# Fitting a nanobody to the strands of a DUF2642 protein

How do you grip a surface that is mostly greasy but offers few charges or polar groups to steer by? That was the problem posed by this site on a DUF2642 domain-containing protein from Bacillota. Its strands displayed Val28, Ile40, Tyr42, Phe48 and Met50, along with glycines that left the backbone exposed, while a loop supplied the acidic Asp46.

Target sequence: MPWQEKIRFLIGQPVGISLTNGQGTSGVLCGTSDRKVLVIEYMYQDQFAMKQYDFYMIQDINGFPPCHNQQPLY

Starting nanobody: EVQLVESGGGLVQPGGSLRLSCAASGYAFSRNAYGWYRQAPGKGREFVAAIFTDGSTDYADSVKGRFTISRDNSKNTVYLQMNSLRAEDTAVYYCAAYVFRGALKAYWGQGTQVTVSS

Predicted starting complex, target first:
């Protein structure tokens, strides 16, 4: 799976994850354990959670482009 | 706009203990999640531990039972208590902040060196 080679370059960074079911999510990539990708995601109202995605659920993982790293402050 | 400064690293013998501190400043400390990562020479960055706004924690399998992450919202400080240290724990340890303001962003400190050697 080509996205597995990207993981070591993205540890600790915000990433987008496309899933094989056509859905997507985003979070900070922590690494892998037991054939799962571990991601810290924002839920709501200052709540964060560690989410786990089985390798088979993942289509691709991408970092954000450098020129889009800055977040709007409005 | 979160600044993080790690401290508490040093040289320790195997089986010893160290406590790392991460002083945070900037955007509202209590509204952020925090974590520790480490990087050994010639190796990639590795997740160590995270602590969330509700106080819950997660650990890498390699440190579970030996390391404890904690936070003190009154001091804007995150800690990593490292017990039963081993040679393989030798690395630069980095504090991270996970901040949501319209989108999730990660902020990093400069790192503190931990060396476990007999």
């Amino acid at each position: 799976m080509p996205w597995q080679e990207k993981i070591r370059f993205l540890i600790g960074q915000p990433v987008g994850i496309s899933l094989t079911n056509g859905q997507g999510t985003s979070g900070v990539l922590c690494g892998t354990s037991d054939r799962k990708v571990l991601v810290i995601e924002y839920m709501y109202q200052d709540q964060f959670a560690m989410k786990q995605y089985d390798f088979y659920m993942i289509q691709d993982i991408n970092g954000f482009p450098p020129c889009h790293n800055q977040q709007p402050l409005y | 706009e979160v600044q993080l400064v790690e401290s508490g690293g040093g040289l320790v013998q195997p089986g010893g203990s160290l406590r790392l501190s991460c002083a945070a400043s900037g955007y509202a400390f209590s509204r952020n999640a925090y974590g520790w990562y480490r990087q050994a020479p010639g190796k990639g960055r590795e997740f160590v531990a995270a602590i969330f706004t509700d106080g819950s924690t997660d650990y890498a399998d390699s440190v579970k039972g030996r390391f404890t992450i904690s936070r003190d919202n009154s001091k804007n400080t995150v800690y990593l208590q490292m017990n039963s240290l081993r040679a393989e724990d030798t690395a630069v340890y980095y504090c991270a902040a996970y901040v949501f303001r319209g989108a999730l962003k990660a902020y990093w400190g400069q790192g503190t060196q931990v060396t476990v050697s007999s």

All structures and binding effects here were computed, so however plausible, they remain predictions. Each candidate was built from, and compared with, the best design so far, called the parent. Mutations are always in the nanobody, and the residues they touch belong to the target. Numbering runs sequentially along each chain, without an antibody scheme.

## Ala50Gly

Ala50, in CDR2, only grazed the target's Ile40. With glycine there, the modelled interface deteriorated. Gly50 made no steady contact, and the nanobody's Phe52 lost touch with the target's Ala49, so the methyl group may have helped support the local packing.

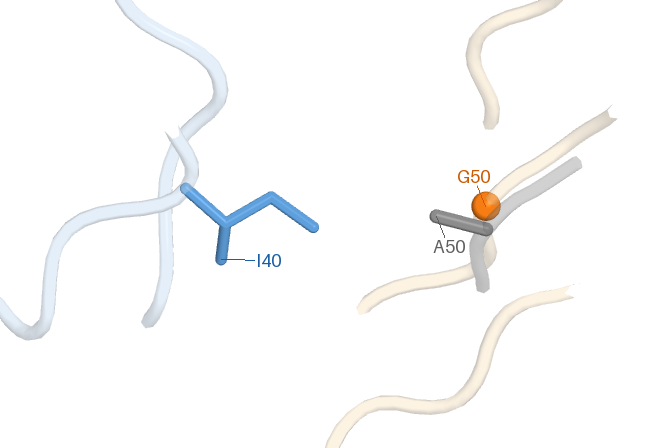
Ala50Gly beside the target's Ile40, with old side chains in gray, new ones in orange and target residues in blue. In every panel, a dashed line is a polar contact in that particular model; the text goes by what most predictions agree on, which may be fewer bonds.

## Leu104Phe

In CDR3, Leu104 rested on Gly27, Val28 and Phe48. The phenylalanine candidate was inferior by the score. Its ring kept those partners and added Pro14, Ile40, Glu41 and Tyr42. More contact evidently did not mean a better fit, perhaps because the rigid ring crowded the space.

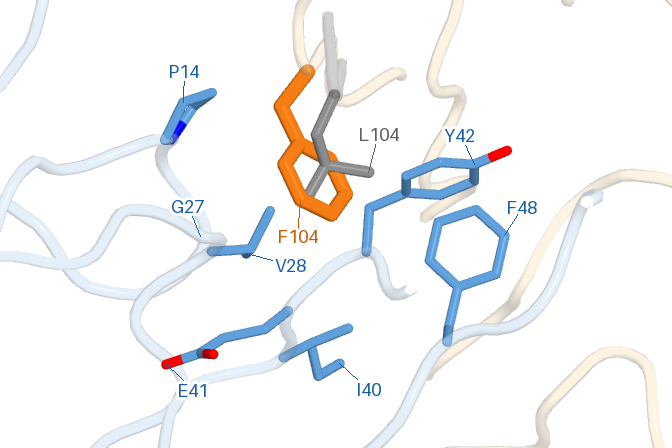
Leu104Phe with the target's Gly27, Val28, Tyr42, Phe48 and nearby residues.

## Tyr98Trp and Lys105Pro

Also in CDR3, Tyr98 lay against Val28 and Ile40, while Lys105 brushed Pro14. Mutating both was predicted to be severely damaging, and no reliable binding pose emerged. Either the larger ring or proline's constraint on the backbone could have been responsible.

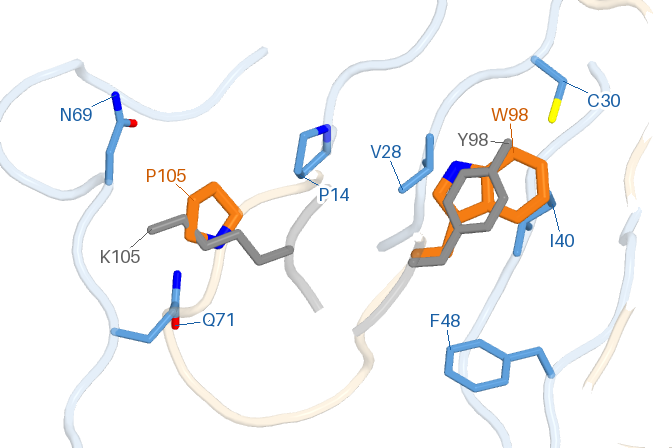
Tyr98Trp and Lys105Pro overlaid on the parent's pose near the target's Pro14, Val28 and Ile40.

## Arg31Glu and Arg101Phe

Arg31, in CDR1, formed a salt bridge with Asp46, whereas Arg101 in CDR3 had no steady partner. This candidate was far inferior by the score and could not be placed with confidence. Setting an acid opposite an acid was a plausible cause, although Arg101Phe may have contributed.

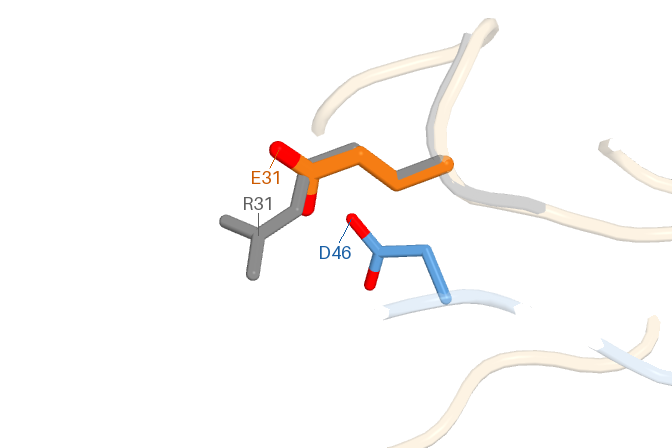
Arg31Glu overlaid on the parent's pose beside the target's Asp46.

## Ala106Asn

Ala106, in CDR3, lightly touched Gly12, Pro14 and Val28. Asparagine made the modelled interface deteriorate sharply, leaving the pose uncertain. Those light contacts may have marked a tight space with little room for anything larger.

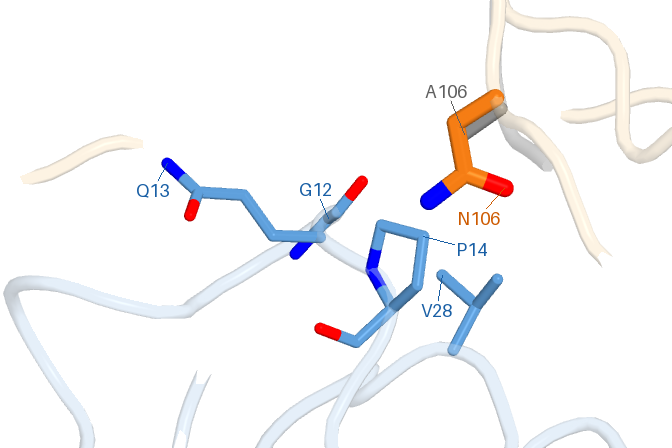
Ala106Asn overlaid on the parent's pose among the target's Gly12, Gln13, Pro14 and Val28.

## Lys105Ser

Lys105 had only its glancing contact with Pro14. Serine was predicted to be tolerated, with no clear gain, so the parent stayed. Ser105 skimmed Pro14 and Cys67, suggesting that the long, charged lysine contributed little.

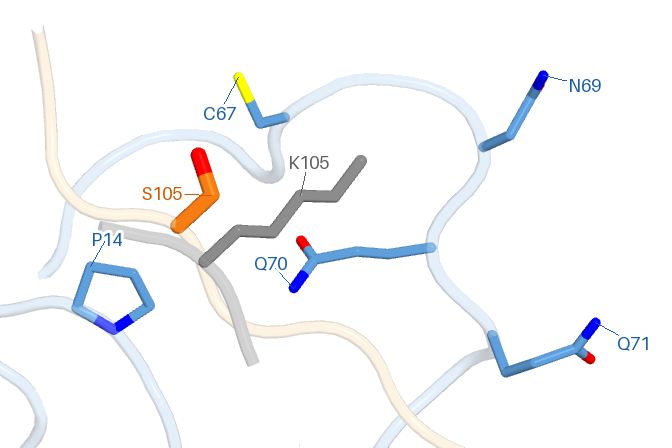
Lys105Ser near the target's Pro14 and Cys67.

## Phe52Glu

Phe52, in CDR2, covered Ile40, Phe48, Ala49 and Met50. The glutamate candidate was predicted to bind more weakly. Glu52 hydrogen-bonded to the Met50 backbone and still touched Phe48 and Ala49, but lost Ile40. Elsewhere, the nanobody's Tyr37 gained Cys30 and its Leu104 lost Phe48. The hydrogen bond probably could not repay the cost of putting a charge on this greasy patch.

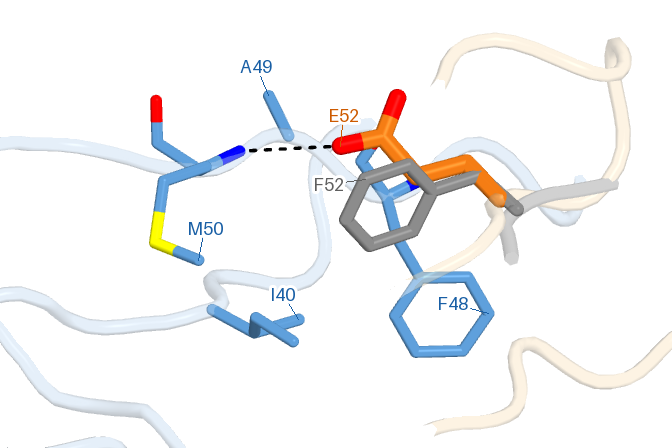
Phe52Glu against the target's Ile40, Phe48, Ala49 and Met50.

## Asp58Tyr

Further along CDR2, Asp58 sat against Met50. With tyrosine, the modelled interface improved, and this candidate became the parent. Tyr58 kept Met50, reached Leu38 and hydrogen-bonded to Gln52. A longer side chain with more nonpolar surface likely suited methionine better than a short carboxylate did.

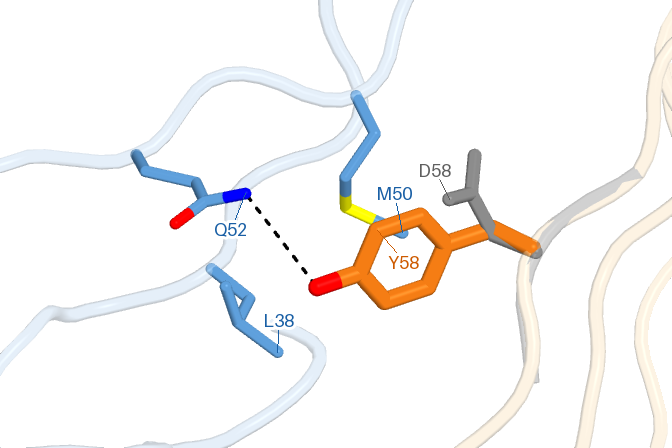
Asp58Tyr with the target's Leu38, Met50 and Gln52.

## Tyr58Phe and Tyr98Phe

Tyr58 now touched Leu38, Met50 and Gln52, and Tyr98 still lay on Val28 and Ile40. Removing both hydroxyls was predicted to weaken binding. The rings kept their neighbours, but the hydrogen bond to Gln52 vanished. At least one hydroxyl seemed useful, though this pair could not show which.

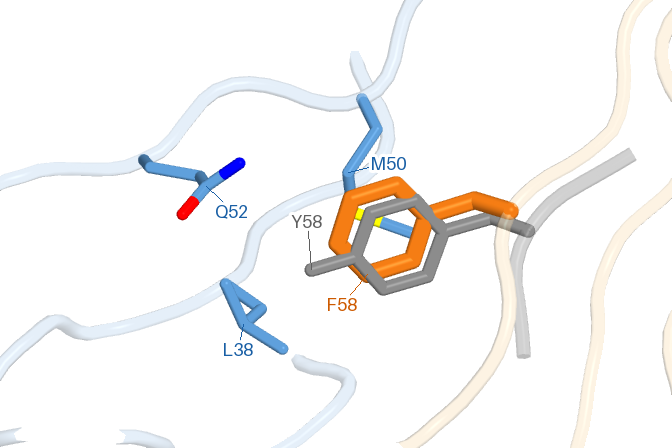
Tyr58Phe with the target's Leu38, Met50 and Gln52.

## Phe100Tyr

Phe100, in CDR3, leaned on Tyr42. Tyrosine left the modelled interface essentially unchanged and was not kept. It made the same contact, so the ring probably did the work.

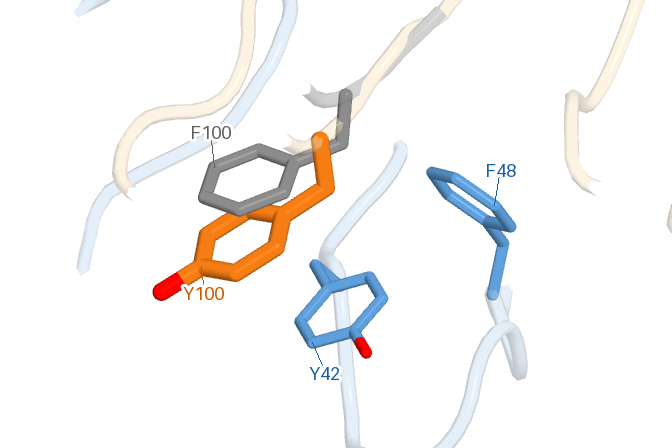
Phe100Tyr beside the target's Tyr42 and Phe48.

## Phe52Tyr

Phe52 still spanned Ile40, Phe48, Ala49 and Met50. Here, adding a hydroxyl was predicted to be damaging. Tyr52 lost Met50 while keeping the others. As with glutamate, a polar tip seemed poorly suited to this patch.

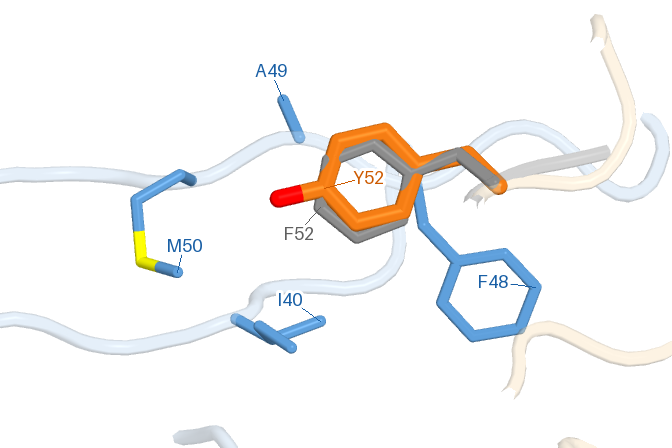
Phe52Tyr against the target's Ile40, Phe48, Ala49 and Met50.

## Asn32Ala and Phe52Leu

Asn32, in CDR1, barely reached Phe48, part of the patch beneath the nanobody's Phe52. The double mutant was superior by the score and became the parent. Ala32 had no steady contact, while Leu52 retained all of phenylalanine's partners.

The nanobody's Tyr98 now touched Gly12 and hydrogen-bonded to its backbone, although its Phe47 lost Met50 and its Tyr58 lost Leu38. The smaller side chains may have let the nanobody settle differently, but neither mutation could be credited alone.

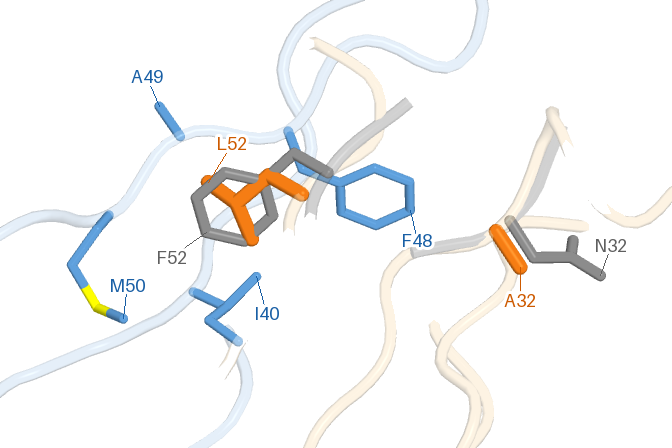
Asn32Ala and Phe52Leu with the target's Ile40, Phe48, Ala49 and Met50.

## Tyr98Leu and Leu104Asn

Tyr98 now linked Gly12 with Val28 and Ile40, and Leu104 covered Gly27 and Val28. Changing both was predicted to weaken binding greatly. Leu98 gained Phe48, as did the nanobody's Phe100, but lost Gly12. Asn104 lost Val28 and merely skimmed its surroundings. Giving up the hydrogen bond and the greasy packing probably both hurt.

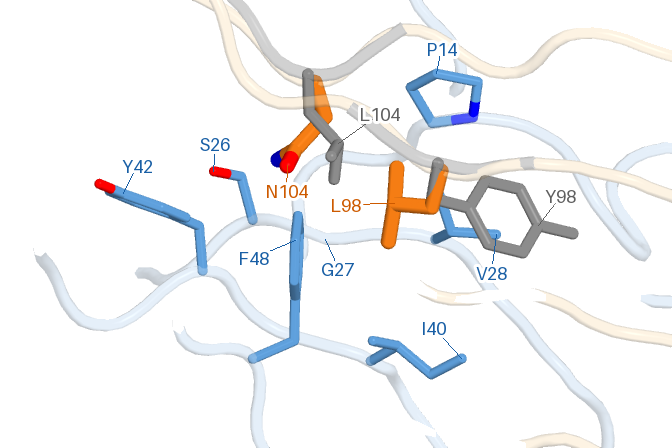
Tyr98Leu and Leu104Asn near the target's Gly27, Val28, Ile40 and Phe48.

## Tyr58Phe and Tyr98Met

In this parent, Tyr58 rested only on Met50, while Tyr98 held its bond to Gly12. The modelled interface deteriorated with these mutations. Phe58 kept Met50, and Met98 kept Val28 and Ile40 but lost Gly12, making position 98 the likelier cause.

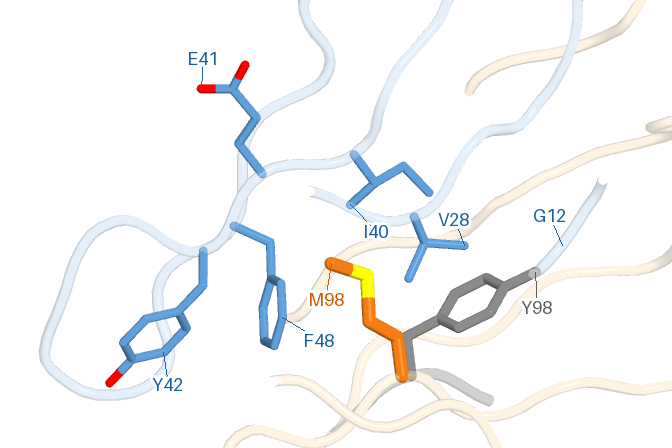
Tyr98Met among the target's Gly12, Val28, Ile40 and nearby residues.

## Tyr58Arg and Leu104Ile

The residues replaced were Tyr58, on Met50, and Leu104, on Gly27 and Val28. The candidate scored about level with the parent, which was retained. Arg58 still lay on Met50, plausibly through its long aliphatic stem, and Ile104 added Tyr42 and Phe48 to leucine's contacts. Both positions appeared to allow some variation, unless opposing effects cancelled.

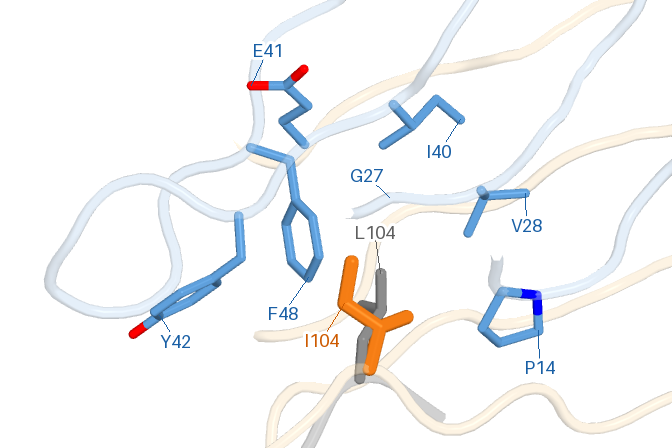
Leu104Ile with the target's Gly27, Val28, Tyr42, Phe48 and nearby residues.

## Tyr98Met

This time Tyr98, with its contacts to Gly12, Val28 and Ile40, was mutated alone. Methionine was predicted to bind more weakly. It kept Val28 and Ile40 and reached Glu41 and Phe48, but lost Gly12. Extra packing apparently could not replace the ring and its hydrogen-bonding hydroxyl.

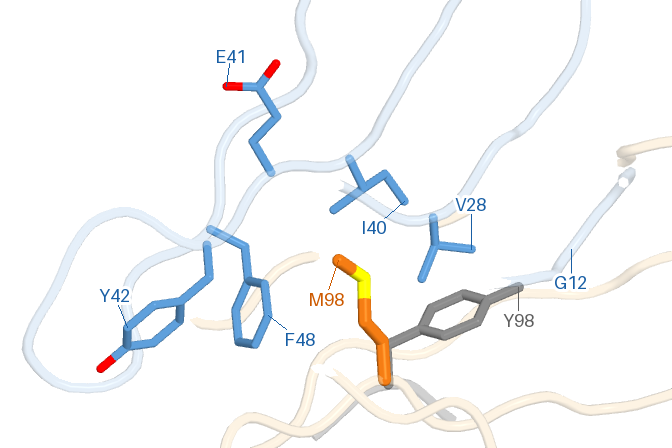
Tyr98Met alone among the target's Gly12, Val28, Ile40, Glu41 and Phe48.

## Arg31Lys and Phe100Tyr

Arg31 paired with Asp46, and Phe100 met Tyr42. Together, these mutations were predicted to be neutral, and neither was carried forward. Lys31 touched Asp46 without a salt bridge, and Tyr100 stayed on Tyr42. The nanobody's Leu104 gained Phe48, while its Tyr98 stopped packing against Gly12. A nearby positive charge may have been enough for Asp46.

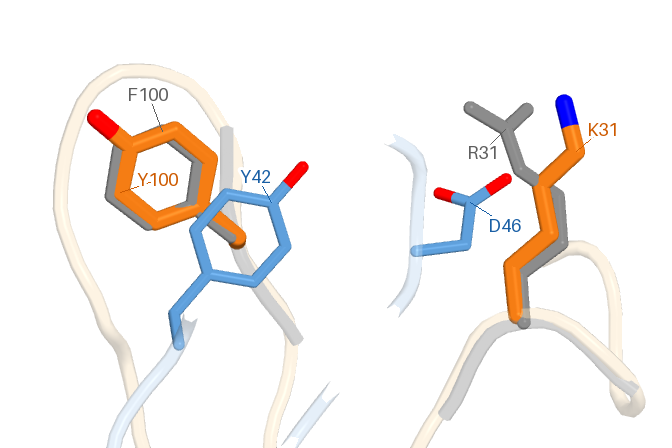
Arg31Lys and Phe100Tyr with the target's Asp46 and Tyr42.

## Thr53Phe and Ala106Phe

Thr53, in CDR2, hydrogen-bonded to the Asp46 backbone and nestled against Asp46 and Phe48, while Ala106 sat on Pro14. With phenylalanine at both, the candidate was far inferior by the score and had no dependable pose. The rings may have overfilled either space, and Phe53 lacked threonine's hydroxyl.

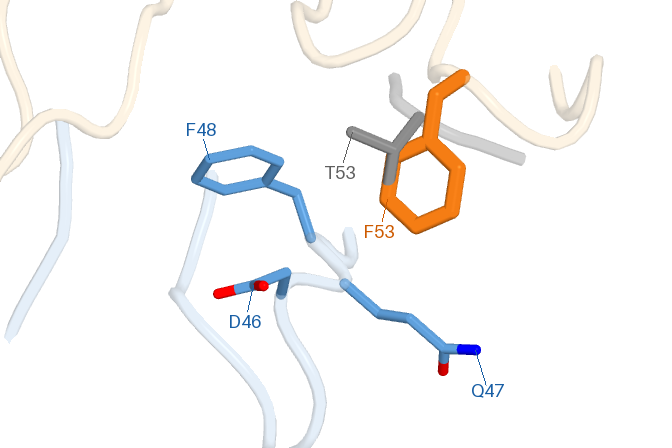
Thr53Phe beside the target's Asp46, Gln47 and Phe48.

## The resulting nanobody

The best design carried Asn32Ala, Phe52Leu and Asp58Tyr. It was far superior to the start by the score, with a confidently predicted interface.

Final nanobody: EVQLVESGGGLVQPGGSLRLSCAASGYAFSRAAYGWYRQAPGKGREFVAAILTDGSTYYADSVKGRFTISRDNSKNTVYLQMNSLRAEDTAVYYCAAYVFRGALKAYWGQGTQVTVSS

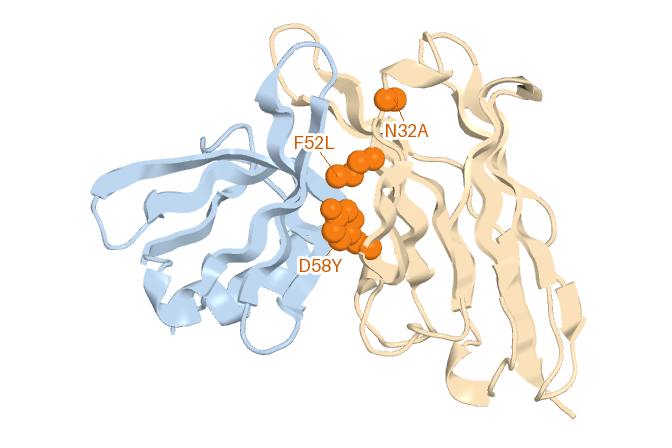
The final complex, with the target in pale blue, the nanobody in pale orange and mutated side chains as orange spheres.

## What this target wants

The predictions favored well-fitting nonpolar side chains over sheer contact area. Nanobody position 52 needed one to cover the target's Ile40, Phe48, Ala49 and Met50, with leucine, alongside Ala32, faring best. At 58, tyrosine suited the target's Met50 better than aspartate, and arginine appeared acceptable. Position 104 favored leucine, or possibly isoleucine, over the target's Gly27 and Val28, while either aromatic ring tried at 100 served against its Tyr42.

The preferred polar groups had definite partners: Tyr98 at the target's Gly12 backbone, and Thr53 and a positive residue at 31 by its Asp46. The framework's Tyr37, Arg45, Phe47, Asp61 and Trp108 also met the target, but were never varied.

The predictions argued against polar tips at nanobody position 52, phenylalanine at 104, replacing Tyr98, and changing the small alanines at 50 and 106. An acid at 31 and a bulky ring at 53 also looked risky, though each was tested only in a pair.